# Editing a minibinder against an M23 peptidase

The target is peptidase M23 from Bacillaceae, possibly a single domain of it: MQYNQEADRTANRQVKNALELAVHDAALALDEAQLAQGNIVFDQVQARDNFNQSLVNNLELKSFSNKFFEPEVDSYYQDEFEVERIEFLDDSNATFPMDYNNNQYNIVERVNGPSIVAVLSTKSPRYFRGEGINIRKAVVYEYFK

The starting design is a 93-residue minibinder: QRERDFDDEDGSADVTYYRADWYDLFYHLRRLVKRIGSLSPEQRQSLLELARFLLRENRQHNASGLEQDPEERQEAREYEQALLRIISVLERQ

Structure prediction before any mutation:
């Protein structure tokens, strides 16, 4: 069982890090015309594309929709990934500061500026029989105004 | 209530909060200033305020550092100088 515990620790760290990178890549996609007007507004089409490419690259995934990703044949992971949520809070759809509440995931955050909230889940891989543990990570990434 | 809150059988997520790296905004600021001739006076003022904000944040961050290796100190100086040049350009109109 030591190998399964190590797999759980590794998966928790890697999924967290990959989600952080994916949200960061998404956050780089800003509407520059809006920025020149003093507004931080995400280019959501580009942001979702950046997010998906980041996940694919960092977790060795393939064939996906906007929500589901499958591991490559040689991937460390053995189960699909689900992007359960990706939300964009920005100057086009919100007033800051605001309280973000998502009871489905127990996310409660006071955000002072445009933010991305993303939730990613999978199961940790197994060296032995059995299902891996459920891994569900969320990132709240905030631009400070 | 629950005795295993952190085991999370209820669908909760392990949440991490991050503030954006101000370099992300600098990337866009630099691109917009390269096209300064297409910016209105109001847009130039808005970008000037953004550049001044980034400079203040960078200076506050640098002042809070306890130790920095020489390479990091050089990068911080180069970033500050780039912001000052952008501010100078925006202030000329």
């Amino acid at each position: 069982m030591q190998y399964n515990q190590e797999a759980d620790r590794t998966a928790n760290r890697q999924v967290k890090n990959a989600l952080e990178l994916a949200v960061h890549d998404a956050a780089l996609a800003l509407d520059e015309a809006q920025l020149a007007q003093g507004n931080i507004v995400f280019d959501q089409v580009q942001a979702r594309d950046n997010f998906n490419q980041s996940l694919v690259n960092n977790l060795e995934l393939k064939s996906f929709s906007n929500k589901f990703f499958e591991p490559e044949v040689d991937s460390y992971y053995q189960d699909e990934f689900e992007v359960e949520r990706i939300e964009f809070l920005d100057d086009s759809n919100a007033t800051f500061p605001m309280d973000y509440n998502n009871n489905q995931y127990n996310i409660v955050e006071r955000v002072n500026g445009p933010s991305i909230v993303a939730v990613l889940s999978t199961k940790s891989p197994r060296y032995f029989r059995g299902e891996g543990i459920n891994i569900r990570k969320a990132v709240v990434y905030e631009y400070f105004k | 209530q629950r005795e295993r809150d952190f085991d999370d059988e209820d669908g909760s997520a392990d949440v991490t909060y991050y503030r954006a790296d101000w370099y992300d905004l600098f990337y866009h600021l630099r691109r917009l200033v390269k096209r300064i001739g297409s910016l209105s006076p109001e847009q130039r003022q808005s970008l000037l305020e953004l550049a001044r904000f980034l400079l203040r944040e960078n200076r506050q961050h640098n002042a809070s550092g306890l130790e920095q290796d020489p390479e990091e100190r050089q990068e911080a100086r180069e970033y500050e100088q780039a912001l000052l040049r952008i501010i100078s350009v925006l202030e000329r109109q």

The binder's strand pairs with the target strand running from Arg136 to Glu142. Its two helices rest against the target's Leu28 to Ile40 and the loop from Tyr143 to Lys145. All structures and binding changes here are computed, and none has been checked by measurement.

Each design is built on, and compared with, the best so far, called the reference. Edited residues belong to the binder, and the residues they touch belong to the target.

## p.Glu3Arg/p.Asp5Leu

Both acids lie in the N-terminal loop, without steady target contact. Predicted affinity is essentially unchanged, and the reference stays. The replacements find no lasting partners either.

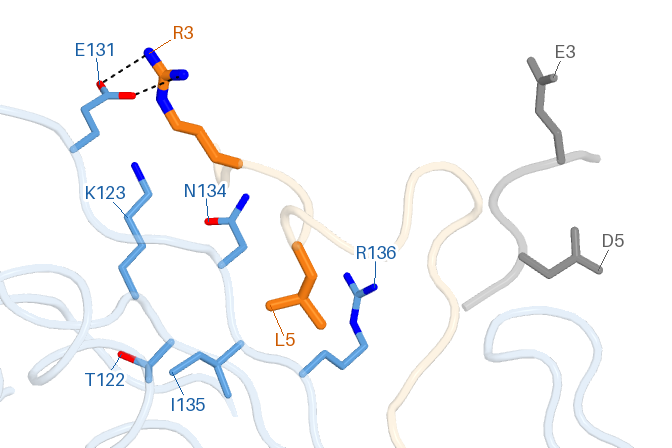
Edits p.Glu3Arg/p.Asp5Leu near target Asn134 and Arg136, with the old binder overlaid on the new pose, old side chains gray, new ones orange and target residues blue. Only one of the repeated predictions is pictured each time, with dashes for its possible hydrogen bonds; the text goes by what most predictions agree on, which may be fewer bonds.

## p.Ala20Gly/p.Leu32Ala/p.Leu47Glu/p.Phe53Tyr

Ala20 lies against target Tyr141 and Tyr143, Leu32 and Leu47 meet Ala36, and Phe53 touches Phe144 and Lys145. The edits are predicted to impair binding severely. No reliable pose emerges, so lost nonpolar packing is only a plausible cause.

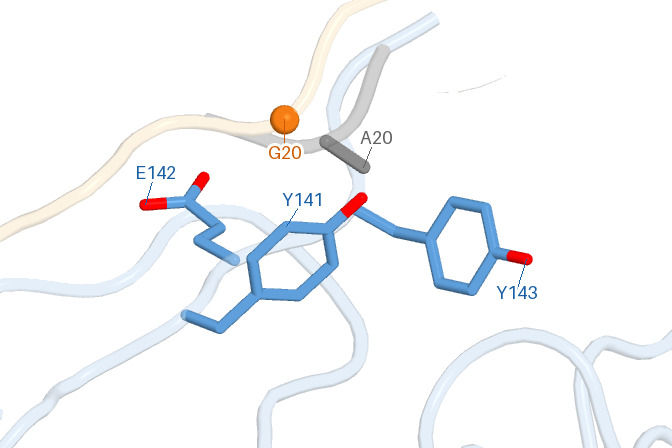
Edit p.Ala20Gly beside target Tyr141, Glu142 and Tyr143.

## p.Arg31Phe/p.Ser46Gln

Arg31, in the first helix, forms a salt bridge with target Glu32, while Ser46, in the second, touches Gln37. Predicted affinity decreases sharply. The pose is uncertain, but phenylalanine cannot keep the charge pair, and glutamine may crowd its site.

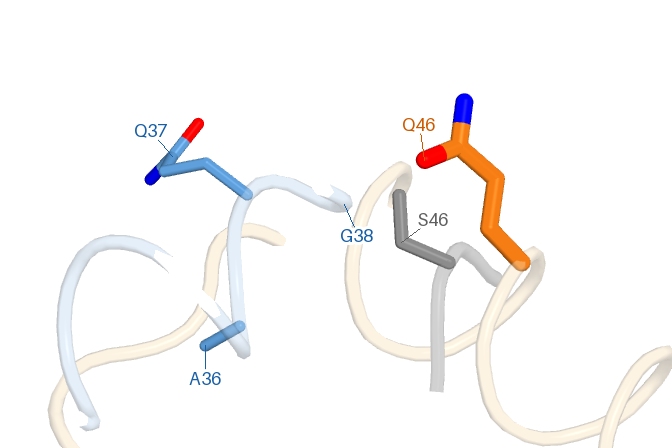
Edit p.Ser46Gln, superposed on the reference pose, near target Ala36, Gln37 and Gly38.

## p.Asp21Pro/p.Asp24Ile/p.Leu47Ile/p.Glu57His

Asp21 grazes target Tyr141, and Asp24 hydrogen-bonds to His24 and Tyr141 beside Leu28. Leu47 meets Ala36, and Glu57 skims Phe144. This design is predicted to bind far more tightly and becomes the reference.

Pro21 now rests on Tyr141, Ile24 on Leu28 and His57 on Phe144, while Ile47 keeps Ala36. Shedding acids beside nonpolar surface probably outweighs the lost hydrogen bonds, since burying a charge is costly. No edit can be credited alone.

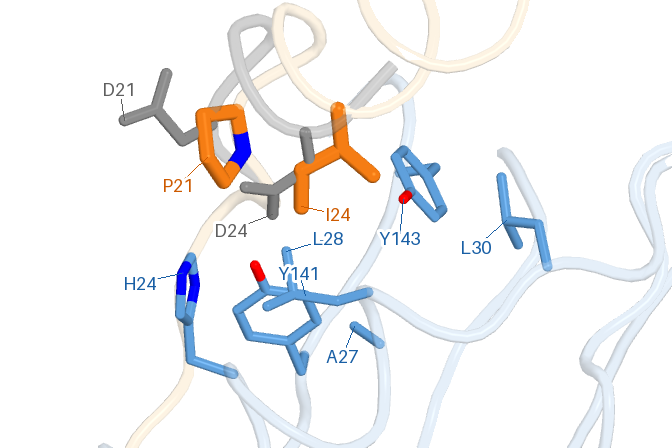
Edits p.Asp24Ile/p.Asp21Pro among target His24, Leu28 and Tyr141.

## p.Tyr18Arg/p.Leu25Ile

Strand residue Tyr18 lies against target Glu20, Val139 and Tyr141. Leu25, in the first helix, touches Ile40, Tyr143 and Phe144. The pair is predicted to improve binding and is carried forward.

Arg18 keeps the strand pairing and forms a salt bridge with Glu20, though it approaches the like-charged Lys16. Ile25 sits between Leu30 and Tyr143. The charge pair, the repacking or both may be responsible.

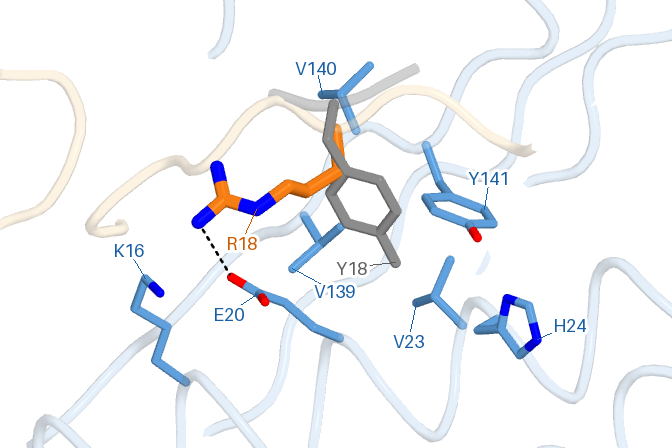
Edit p.Tyr18Arg near target Lys16, Glu20 and Tyr141.

## p.Arg19His/p.Pro21Asn

Arg19 ends the strand against target Phe144, and Pro21 leans on His24 in this reference. The edits are predicted to destabilize the complex greatly. Both replacements only brush the target, and Arg18 and Ile25 lose some packing, suggesting a looser turn from strand to helix.

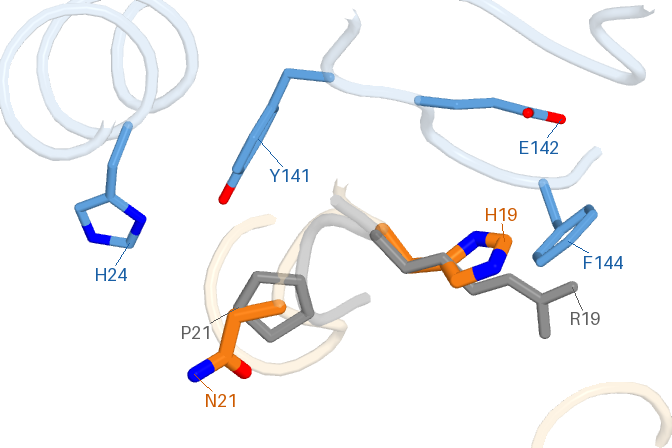
Edits p.Arg19His/p.Pro21Asn near target His24, Tyr141 and Phe144.

## p.Arg4Ser/p.Arg19Lys/p.Ile25Phe/p.His61Ile

Arg4 has no steady partner, Arg19 and His61 touch target Phe144, and Ile25 meets Leu30 and Tyr143. Predicted affinity decreases steeply. Phe25 reaches Phe144 but leaves Leu30, while Lys19 and Ile61 lose Phe144. Positive charge alone may not replace arginine, whose flat tip suits aromatic rings.

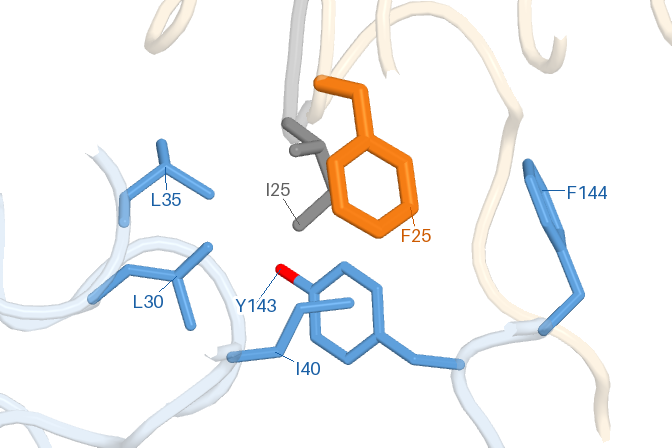
Edit p.Ile25Phe among target Leu30, Ile40, Tyr143 and Phe144.

## p.Trp22Phe/p.His61Leu

Trp22 lies against target Ile40 and Tyr143 to Lys145, hydrogen-bonding to the backbone of Phe144, which His61 also touches. The pair is computed to be about neutral and is not kept. Both replacements make only glancing contact. Asp8 gains a salt bridge with Arg136, but whether that compensates is unclear.

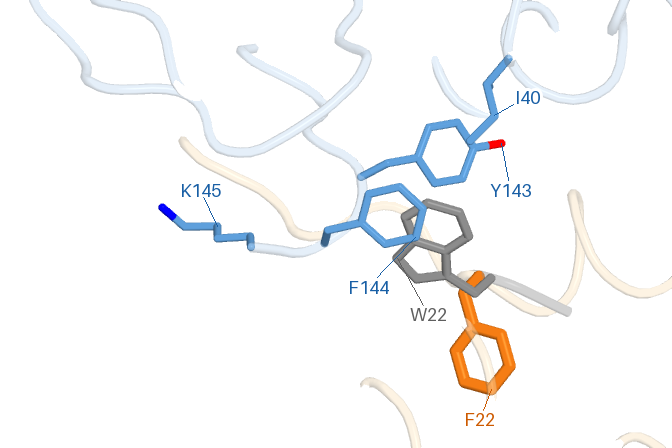
Edit p.Trp22Phe beside target Ile40, Tyr143, Phe144 and Lys145.

## p.Asp14Gly/p.Trp22Ser

Asp14 pairs with the target strand and forms a salt bridge with Lys137, while Trp22 covers the Phe144 loop. Predicted affinity hardly moves, and the reference stands. Gly14 keeps a backbone bond to Ala138, and Ser22 scarcely reaches the target. Both original side chains seem dispensable despite their contacts.

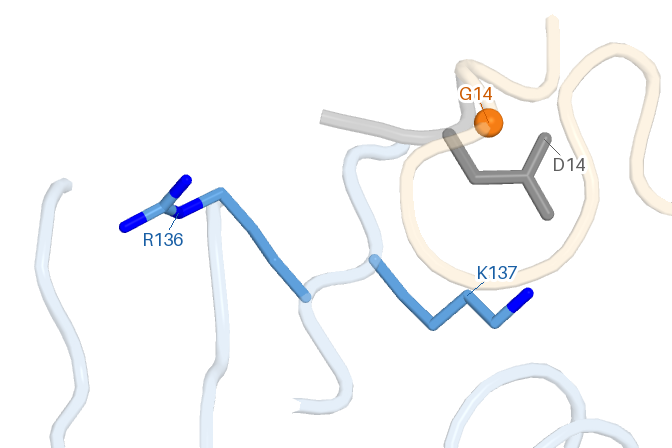
Edit p.Asp14Gly beside target Arg136 and Lys137.

## p.Asp7Glu/p.Gly11Ile/p.Leu29Ala/p.Leu32Met

Asp7 is free, and Gly11 makes a backbone hydrogen bond to target Arg136. Leu29 and Leu32 cover Leu35, the latter also Ala36. The design is predicted to bind much more weakly. Ile11 trades the bond for packing, Met32 keeps its partners, and Ala29 nearly loses Leu35. Uncovering that leucine may contribute.

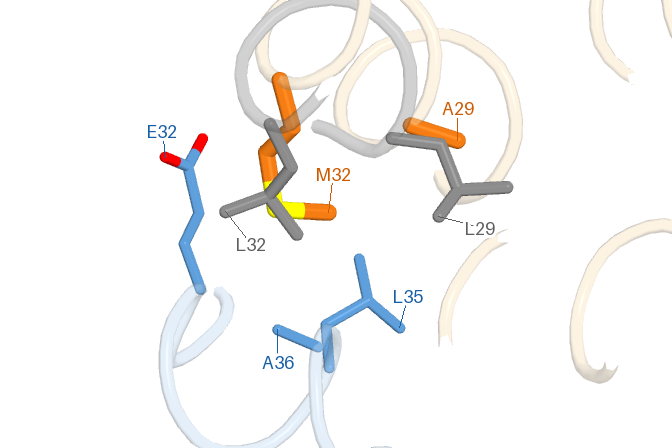
Edits p.Leu32Met/p.Leu29Ala facing target Glu32, Leu35 and Ala36.

## p.Asp7Asn/p.Ser12Asn/p.His28Tyr/p.Leu50Phe

Loop residues Asp7 and Ser12 make little or no contact. His28 hydrogen-bonds to target Glu32 and the Leu28 backbone, and Leu50 touches Leu35. The set is computed to be strongly unfavorable. Tyr28 bonds to the target backbone but no longer to Glu32, and Phe50 reaches Ile40. The larger rings may disturb neighbors, since Ile25 leaves Leu30.

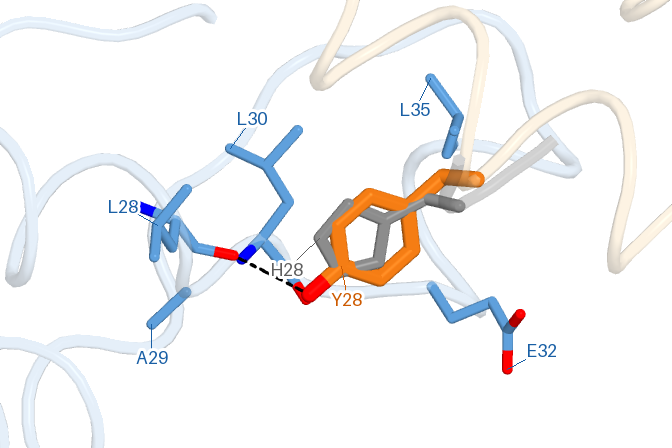
Edit p.His28Tyr among target Leu28, Leu30, Glu32 and Leu35.

## p.Arg18Gly/p.Arg19Tyr/p.Ile25Lys/p.Ser46Asn

Arg18 pairs with target Glu20, Arg19 touches Phe144, Ile25 meets Leu30 and Tyr143, and Ser46 abuts Gln37. Predicted affinity decreases greatly. Gly18 keeps the backbone bonds without the salt bridge, Tyr19 shifts to Glu142 and Lys145, and Lys25 brings charge among aromatic rings. Any of these could be costly.

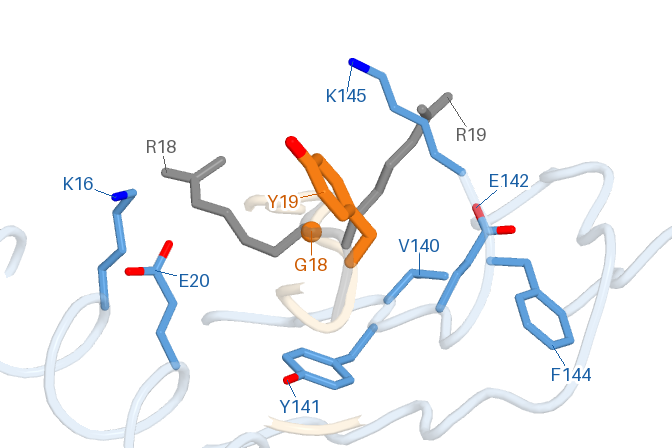
Edits p.Arg18Gly/p.Arg19Tyr near target Glu20, Glu142, Phe144 and Lys145.

## p.Arg4Phe/p.Asp14Glu/p.Ala20Glu/p.Gln43Tyr

Arg4 is free, Asp14 pairs with target Lys137, Ala20 nestles against Tyr141 and Tyr143, and Gln43 touches Ala36. The edits are predicted to destabilize the complex severely. The model gives no dependable pose, though a charged glutamate at alanine's snug site is one suspect.

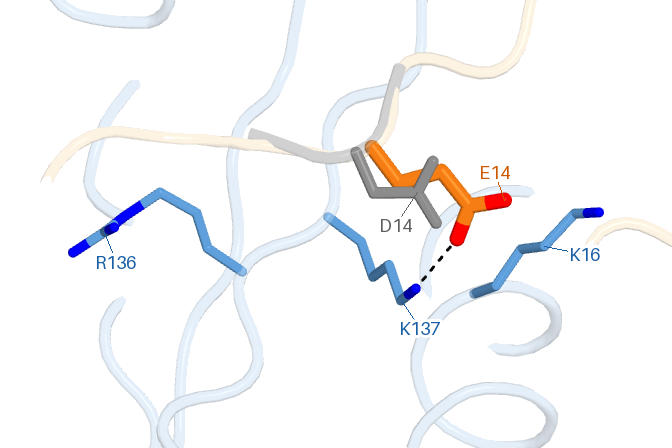
Edit p.Asp14Glu near target Lys16, Arg136 and Lys137.

## p.Phe6Tyr/p.Asp8Gln

In the N-terminal loop, Phe6 grazes target Asn12 and Asp8 has no steady partner. Predicted binding stays level, so the reference is retained. Neither replacement settles on the target, consistent with a loosely held tail.

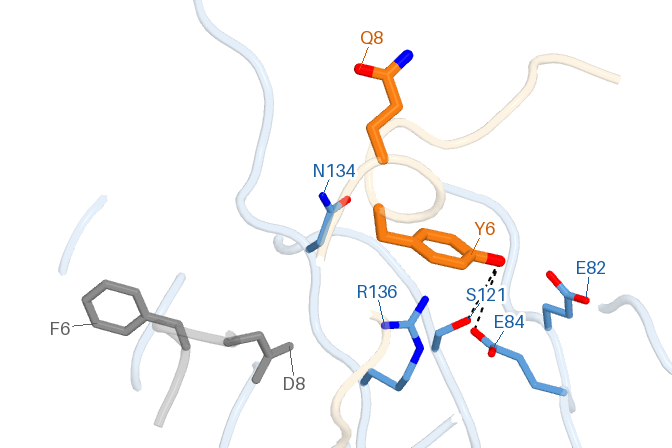
Edits p.Phe6Tyr/p.Asp8Gln near target Asn134 and Arg136, with the old binder overlaid on the new pose.

## p.Asp5Tyr/p.Ser12Pro/p.Asp14Leu/p.Leu32Tyr

Asp5 is free, Ser12 skims target Arg136, Asp14 pairs with Lys137, and Leu32 covers Leu35 and Ala36. This design is predicted to bind far more weakly. Its placement is unresolved, but proline could distort the approach to the strand, or tyrosine could crowd the helix contact.

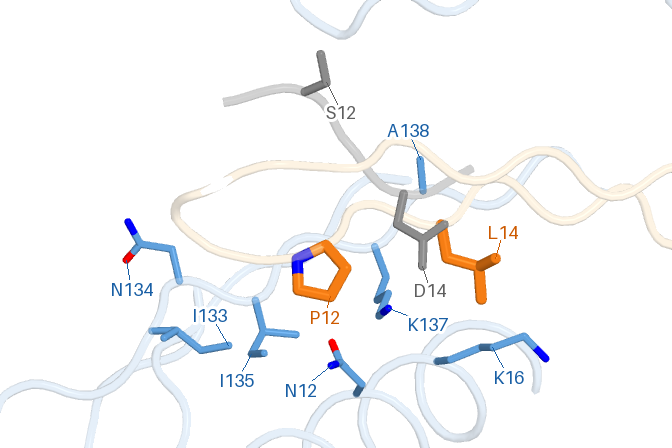
Edits p.Asp14Leu/p.Ser12Pro near target Ile135, Lys137 and Ala138.

## p.Arg2Met/p.Glu3Leu/p.Ser46Leu/p.Phe53Leu

Arg2 and Glu3 lack steady partners, Ser46 touches target Gln37, and Phe53 now just brushes Lys145. The set is predicted to impair binding heavily. Leu46 still meets Gln37, Leu53 rests on Lys145, and Ile25 loses Leu30. These modest changes do not explain so large a drop.

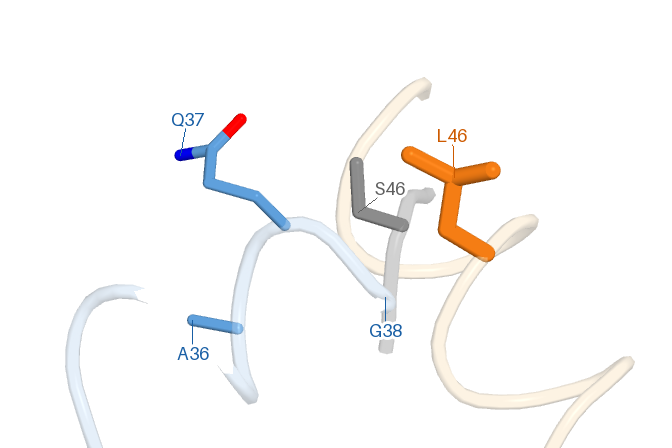
Edit p.Ser46Leu beside target Ala36, Gln37 and Gly38.

## p.Arg18Trp/p.Leu29Glu

Arg18 forms its salt bridge with target Glu20, and Leu29 lies on Leu35. The pair is computed to be highly unfavorable. No trustworthy pose results, but tryptophan forfeits the charge pair, and glutamate is a poor partner for leucine.

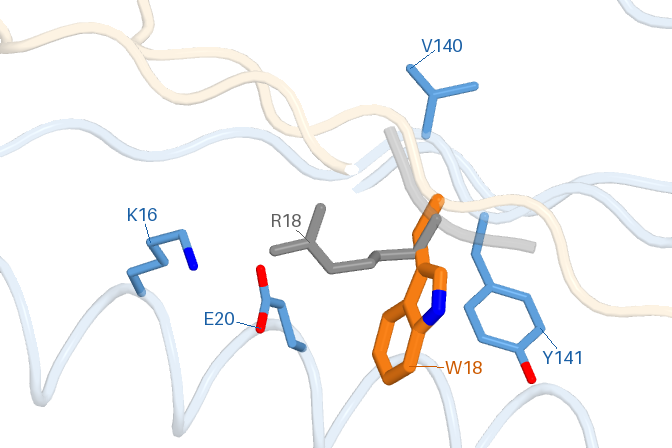
Edit p.Arg18Trp near target Lys16, Glu20 and Tyr141.

## p.Gly11Ala/p.Arg19Asn/p.Ala20Asp/p.Leu50Gln

Gly11 bonds to target Arg136, Arg19 touches Phe144, Ala20 joins the Glu142 backbone between the tyrosines, and Leu50 meets Leu35. Predicted affinity decreases sharply. The binder shifts: Ala11 and Asp20 lose steady contact, Asn19 moves to Tyr141, and Gln50 bonds to the Leu35 backbone. Weakened pairing at both ends of the strand probably contributes.

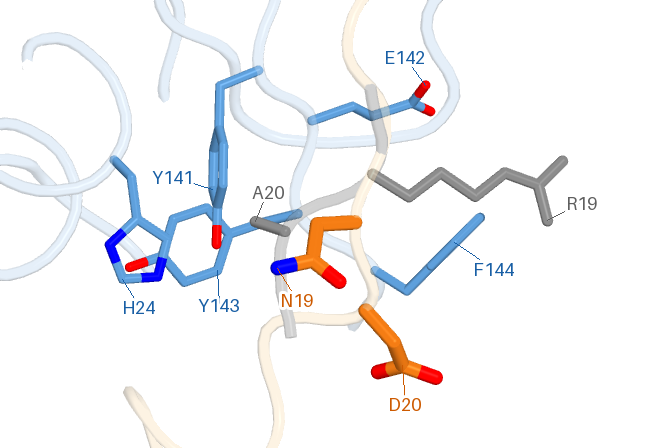
Edits p.Arg19Asn/p.Ala20Asp near target Tyr141, Glu142, Tyr143 and Phe144.

## What this target wants

The best design carries p.Tyr18Arg/p.Asp21Pro/p.Asp24Ile/p.Leu25Ile/p.Leu47Ile/p.Glu57His and is predicted to bind far more tightly than the start: QRERDFDDEDGSADVTYRRAPWYIIFYHLRRLVKRIGSLSPEQRQSILELARFLLRHNRQHNASGLEQDPEERQEAREYEQALLRIISVLERQ

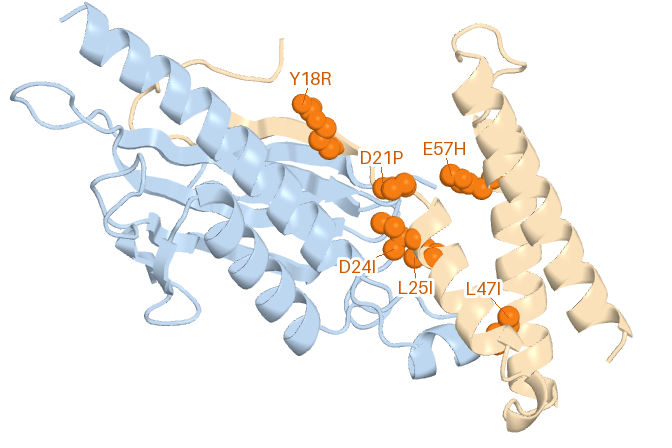
The whole final complex, with the target pale blue, the binder pale orange and side chains that differ from the start as orange spheres.

The predictions favor a binder strand that pairs with target Arg136 to Glu142, with Arg18 facing Glu20, Arg19 on Phe144 and a small Ala20 against the tyrosines. They favor nonpolar Pro21, Ile24 and Ile25 over target His24, Leu28, Leu30 and Tyr143, and histidine at binder position 57 beside Phe144.

Along the helices, the favored pattern keeps aliphatic side chains at 29, 32, 47 and 50 over target Leu35 and Ala36. It also keeps His28 and Arg31 facing Glu32, and a small serine at 46.

The N-terminal tail offered no predicted gain, and positions 14 and 22 tolerated smaller residues. The predictions argue against replacing Arg19 or Ala20, enlarging Ser46, and putting charge on the nonpolar patches. Because the edits came in groups, each single-position preference remains an inference.